# Mutating a nanobody against an ester cyclase

The target was an ester cyclase from Actinomycetota: MSEDNKRLVRRALEEMYGQGDVALADEVVHADFVDHEPGHPSGPTGAESVKQTVQRLRSSFGDLRFDVQDEIAEGDKVVQRVIMSGRHTGPLMGSEPTGREFAVRHVYIWRIAEGKIVEHWGIRDDLGHLHQLGLLGASG

The starting nanobody, numbered sequentially along its chain, was: EVQLVESGGGLVQAGGSLRLSCVASGITLSGSLNAWYRQPPGNERDWVATISDGTIYYADSVKGRFTVSRDNAKNTLYLQMNSLEPEDTATYYCWDYSFDIWGQGTLVTVSS

This is the structural model for those sequences.
Amino acid sequence: MSEDNKRLVRRALEEMYGQGDVALADEVVHADFVDHEPGHPSGPTGAESVKQTVQRLRSSFGDLRFDVQDEIAEGDKVVQRVIMSGRHTGPLMGSEPTGREFAVRHVYIWRIAEGKIVEHWGIRDDLGHLHQLGLLGASG
Amino acid sequence: EVQLVESGGGLVQAGGSLRLSCVASGITLSGSLNAWYRQPPGNERDWVATISDGTIYYADSVKGRFTVSRDNAKNTLYLQMNSLEPEDTATYYCWDYSFDIWGQGTLVTVSS
């Protein structure tokens, strides 16, 4: 159901990605899961793909949080309009962390199959993120 | 495995041109933010240009002389460098934001 799918992806985004609860991936991520954006054609699939993404994000950013602003479900898809926020606390671009806070607008599209997350597409404000961190055009 | 591999560097006289390539494997460049950086001898790595979803920014020192492009079918980022000056001498690196990875670099030497 659309409401069940919304609850699933909301829980995944807030707990699994936001709070770093990677064990949740074994429960809610389909074995065939693929993250299309960013594309990783030779990378892991399923829960391991998610765990690696969470690890990458948390290695650079502390206080990571995903605030869902709007959520639309139709068929097997959920679309979320999201504010991703946090603080630059770890290495990025081989540079020392700046300690700067950020809040950027993203759109995520999830596909659900068999009660599990099976695909992800994301539109990210990567330029705005680097700009807020003071890293757009920064020397390393 | 994920790699970025730069090529096309070499020795060129001032006023000359070079085209650098960065081939990605194991990841897809489309939909990501990519940048060119350069490290002049004995100096820190400096930003050259950034491309993200059709938006391109250049450092002031290279505007009008350098052009970034991306060929999604070849999964390759390019840097066309024209009107080269000795101050452009550096090792040039490509970078991918989504995976926070760098290439090995390609050396450009511009002689006077």

All structures and changes in binding described here were computed, and none was confirmed by measurement.

## Round 1: G31D and S32W

G31D and S32W in the binder were expected to lower affinity sharply. In CDR1, the backbone of G31 had hydrogen-bonded to target R124, which S32 only grazed. The variant could not be placed reliably on the target, and the two mutations' effects could not be separated.

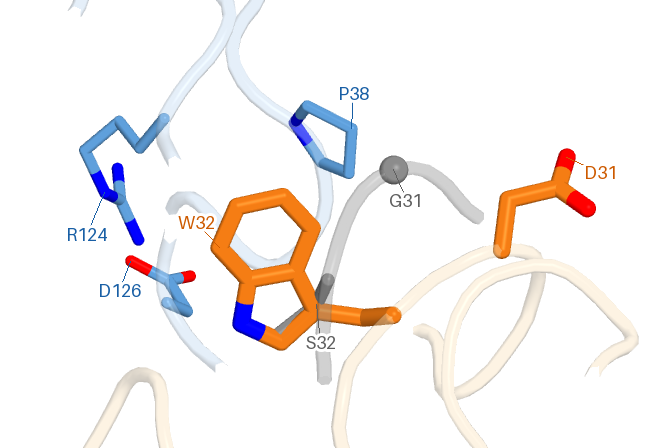
G31D and S32W are shown near target P38, R124 and D126, with old side chains gray, new ones orange and target residues blue. In every panel, a dashed line is a polar contact in that particular model; a bond that most other predictions lack is treated as absent in the text.

## Round 2: Y97T

Benchmarked against the running best, still the starting design, Y97T ranked far lower for predicted binding. This CDR3 tyrosine had rested against target D126 and L130 and hydrogen-bonded to H129. No dependable binding geometry emerged with threonine, which was probably too short to replace the ring.

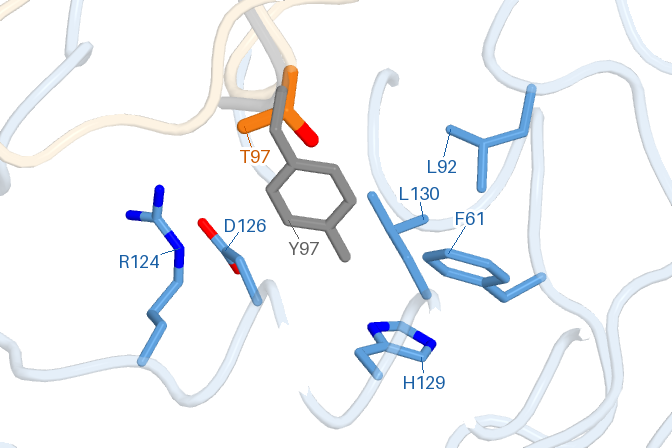
Y97T is shown with target L92, D126, H129 and L130.

## Round 3: F99W

F99W probably left the binder holding the target more tightly, and it was carried forward. In CDR3, phenylalanine had contacted target P38, H40 and R56. Tryptophan gave up P38, kept H40 and R56, reached P41, Q52 and T53, and hydrogen-bonded to the G39 backbone. Its broader ring and NH donor plausibly outweighed the loss of a bond between binder G26 and target H40.

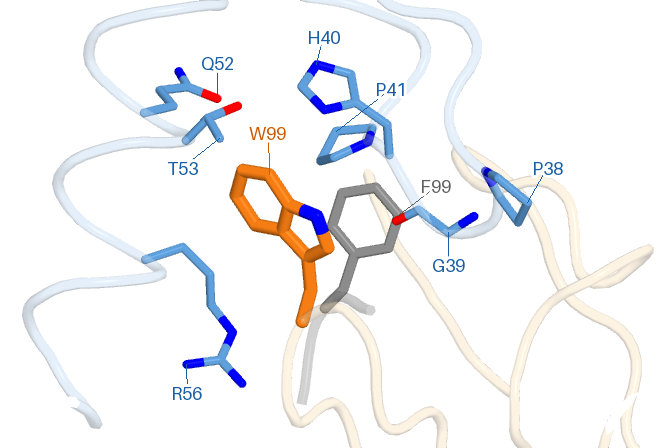
F99W is shown among target P38, G39, H40, P41, Q52, T53 and R56.

## Round 4: S52E and D100E

Relative to the running best, S52E with D100E greatly weakened the predicted association. S52 in CDR2 had touched target L127, while D100 in CDR3 had touched L92 and hydrogen-bonded to the M93 backbone. The variant's placement was uncertain. A new negative charge near target D126 or a longer acid at position 100 could have been responsible.

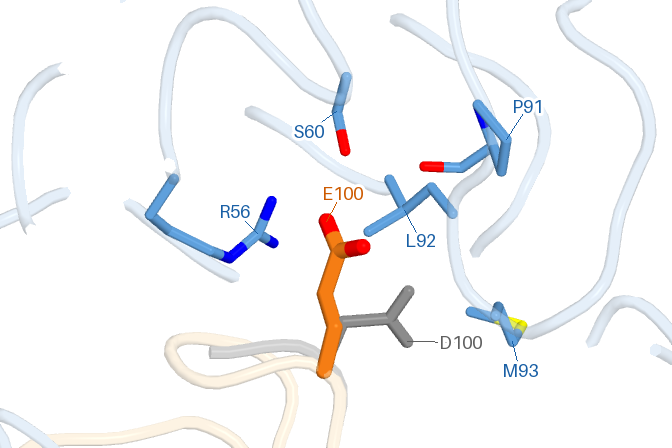
D100E, overlaid on the earlier design's pose, is shown near target R56, L92 and M93.

## Round 5: I27V and D100N

The I27V and D100N variant was predicted to bind much less tightly than the running best. In CDR1, the shorter valine kept target G39 but lost P41. Asparagine preserved the aspartate's contacts and added a hydrogen bond to the target P91 backbone, while binder Y97 lost target L92. Reduced packing or the missing charge may have mattered more than the extra bond.

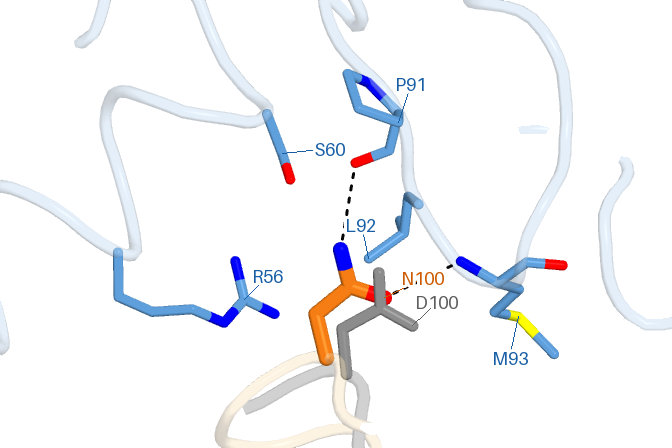
D100N is shown with target R56, P91, L92 and M93.

## Round 6: S52R and D96L

S52R and D96L were expected to reduce affinity substantially. S52 had lain against target L127, and D96 in CDR3 had only brushed target G39. With no trustworthy model of the new complex, the contacts could not explain the decline.

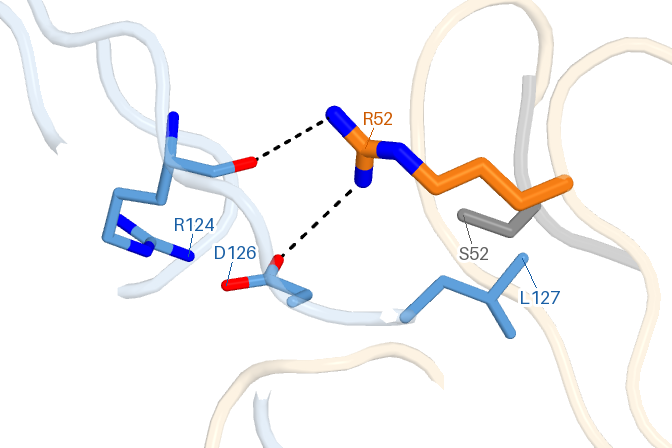
S52R is shown beside target R124, D126 and L127.

## Round 7: S52Y and W99G

Against the running best, S52Y with W99G ranked far lower for predicted binding. The pair put a bulky ring beside target L127 and removed the one spanning target H40, P41, Q52, T53 and R56. No reliable pose resulted. Losing tryptophan was a plausible cause, although this round did not isolate it.

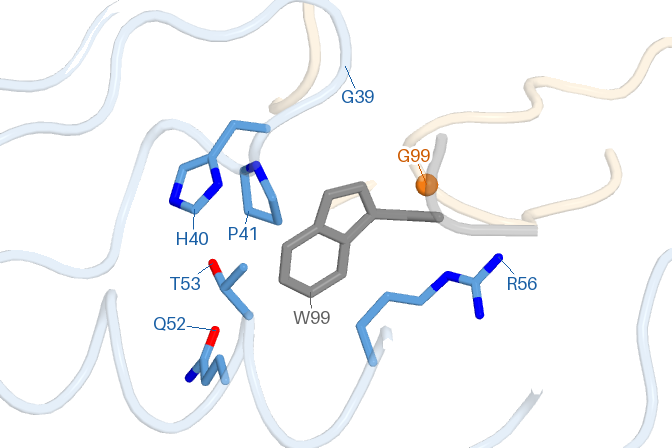
W99G, overlaid on the earlier design's pose, is shown near target H40, P41, Q52 and R56.

## Round 8: S32D and Y57I

Together, S32D and Y57I probably tightened binding, and both entered the running best. S32 had only skimmed target P38 and G39. Aspartate settled against P38 and formed a salt bridge with R124, despite the nearby negative charge of D126. In CDR2, position 57 exchanged target L127 for L136, a natural hydrophobic partner for isoleucine. Binder W99 lost target H40 and T53. Neither mutation could be credited alone.

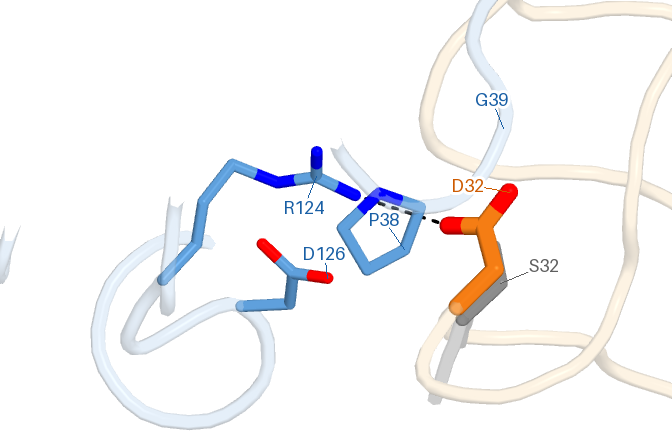
S32D is shown with target P38, G39, R124 and D126.

## Round 9: G31R

Compared with the running best, G31R markedly weakened the modelled association. Glycine had sat at the edge of target P38 and D126. Arginine made fuller contact with P38, but binder S98 lost its hydrogen bond to that residue's backbone. The added side chain may have disturbed how the loops sat.

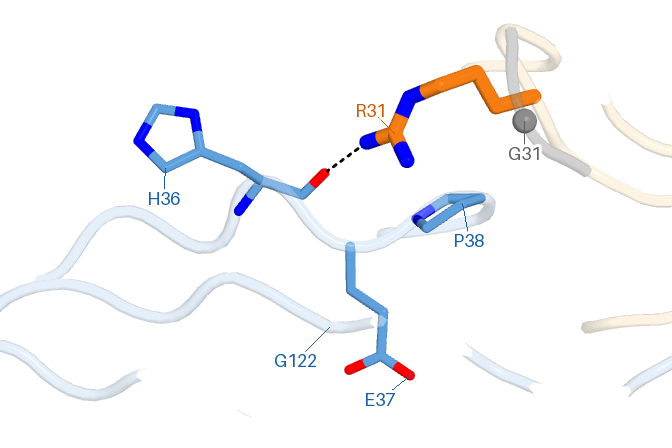
G31R is shown near target H36, E37 and P38.

## Round 10: G31S and S52H

The variant carrying G31S and S52H was predicted to bind far more weakly than the running best. S31 found no lasting partner, and H52 traded serine's packing against target L127 for glancing contact with R124, D126 and L127. Binder V2 and I27 also lost target P41, suggesting a shift beyond the mutated sites.

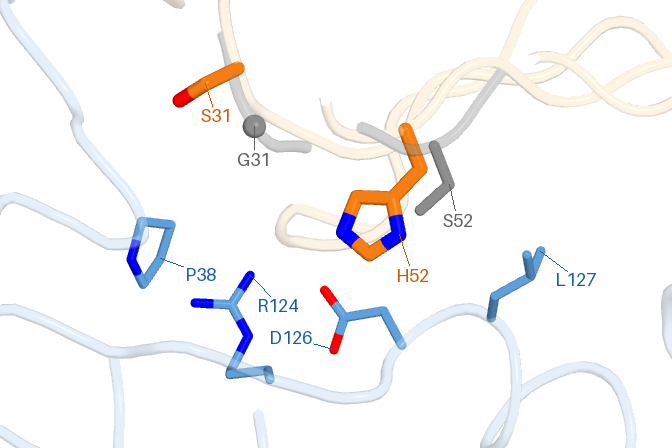
G31S and S52H are shown with target P38, R124, D126 and L127.

## Round 11: T55R and S98H

T55R and S98H were expected to lower affinity. R55 in CDR2 kept threonine's contact with target L127. In CDR3, H98 still touched target P38 but lacked serine's hydrogen bonds to the P38 backbone and R124. Binder D32 also lost its salt bridge to R124, so the larger histidine may have disrupted this polar network.

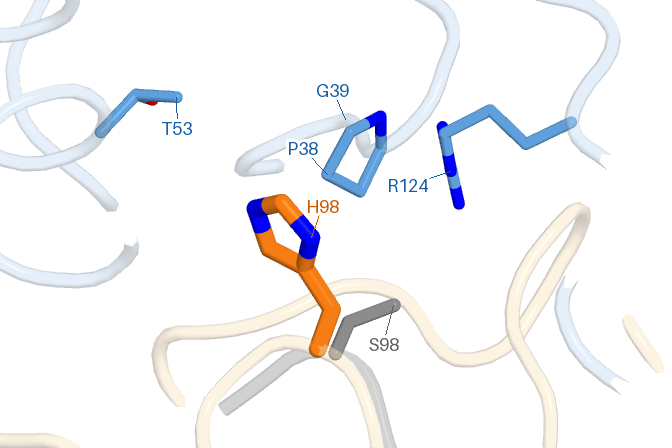
S98H is shown among target P38, G39, T53 and R124.

## Round 12: G31E

Set beside the running best, G31E ranked far lower for predicted binding. Glutamate leaned on target P38, where glycine had made only faint contact, and binder V2 lost target P41. Since opposite charges had both fared poorly here, the loop probably depended on glycine's small size or backbone freedom.

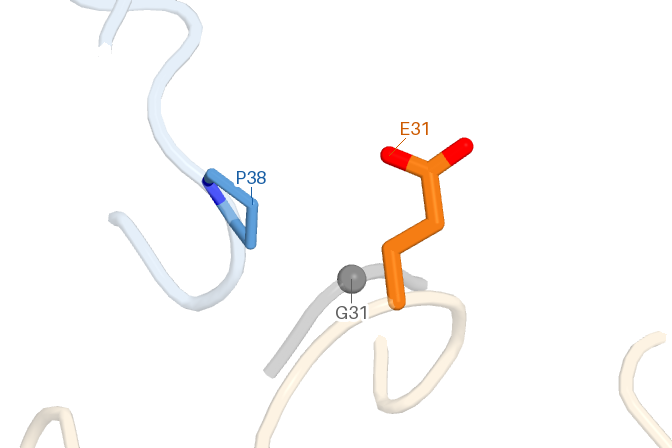
G31E is shown next to target P38.

## Round 13: G26Y and D100Q

G26Y with D100Q probably left the binder attached much less tightly. In CDR1, Y26 retained glycine's backbone hydrogen bond to target S42. Q100 still touched target L92 but lost the bond to the M93 backbone. Every replacement of D100 had now accompanied a large predicted drop, though always alongside another mutation.

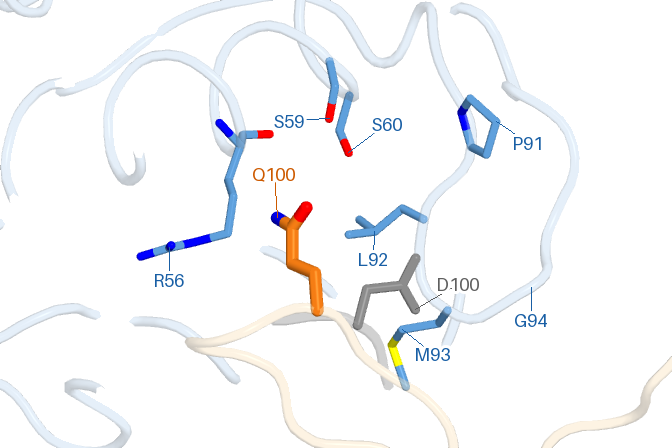
D100Q is shown near target R56, P91, L92 and M93.

## Round 14: G26T and W99N

Relative to the running best, G26T and W99N severely weakened the computed association. T26 kept the backbone bond to target S42 and added another. N99 hydrogen-bonded to the target G39 backbone but gave up tryptophan's packing against P41, Q52 and R56. Hydrogen bonds apparently could not substitute for that broad ring.

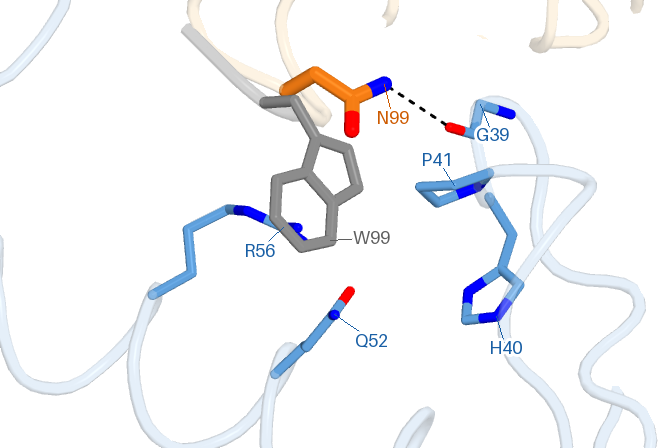
W99N is shown with target G39, P41, Q52 and R56.

## Round 15: W99G

The W99G variant was predicted to bind far less tightly than the running best. Glycine made no persistent contact where tryptophan had covered target P41, Q52 and R56. This single mutation showed that removing the side chain was enough to cause a large predicted loss.

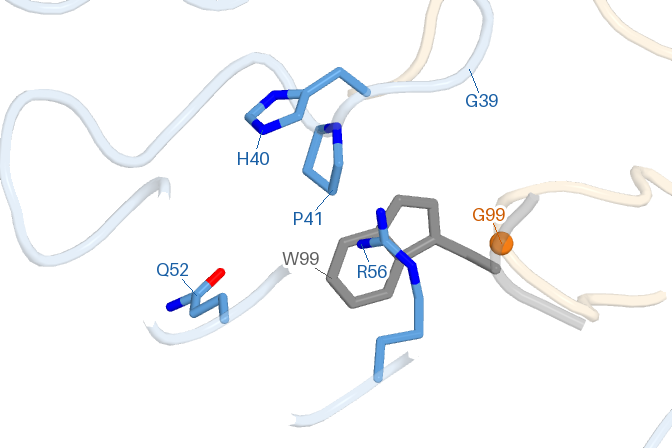
W99G is shown with target G39, H40, P41, Q52 and R56.

## Round 16: S52K and Y97F

S52K and Y97F were expected to raise affinity, and both were carried forward. Lysine kept serine's contact with target L127, formed a salt bridge with D126 and hydrogen-bonded to the R124 backbone, despite that arginine's like charge. Phenylalanine lost the hydrogen bond to target H129 but stayed against D126, H129 and L130 and added L92.

The ring at position 97 therefore seemed more important than its hydroxyl, although the gain belonged to the pair. Arginine at position 52 had fared poorly alongside D96L, so positive charge there was no guarantee.

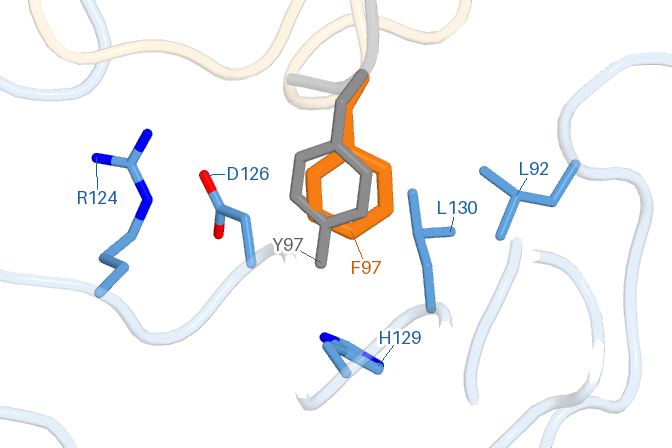
Y97F is shown among target L92, D126, H129 and L130.

## Round 17: N34T and I56T

Benchmarked against the running best, N34T with I56T ranked about equally for predicted binding, and neither was kept. These CDR1 and CDR2 positions made no sustained target contact before or after mutation, which probably explained the tolerance.

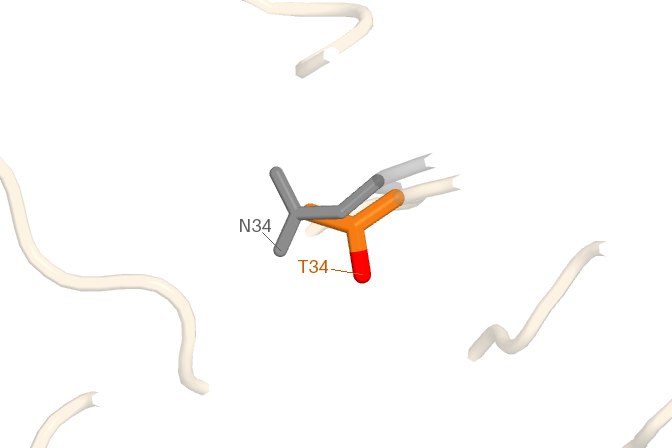
N34T is shown with no target residue close enough to be drawn.

## What the predictions favored

The best design came from round 16 and carried S32D, S52K, Y57I, Y97F and F99W. It had a confidently modelled interface and far better predicted binding than the start: EVQLVESGGGLVQAGGSLRLSCVASGITLSGDLNAWYRQPPGNERDWVATIKDGTIIYADSVKGRFTVSRDNAKNTLYLQMNSLEPEDTATYYCWDFSWDIWGQGTLVTVSS

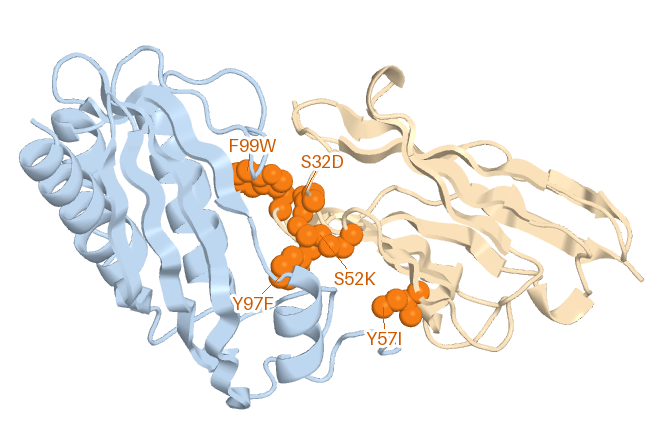
The final complex is shown with the target pale blue, the binder pale orange and side chains differing from the start as orange spheres.

The clearest preferences were for aromatic rings in CDR3. The predictions favored tryptophan at binder position 99, against target P38, P41, Q52 and R56, and phenylalanine or tyrosine at 97, against target D126, H129 and L130. Binder L33, Y37, W95 and W102, never mutated, supplied hydrophobic packing across target M93, L127 and L130.

The favored polar arrangement placed binder D32 and S98 against target R124, and binder K52 against target D126. Binder D100 bonded to the target M93 backbone and, in the final model, formed a salt bridge with R56. These preferences were less certain because they came from paired mutations, as did the one for isoleucine at binder position 57.

The predictions argued against replacing binder G31 or putting small side chains at 97 or 99 and, more tentatively, against enlarging S98 or altering D100.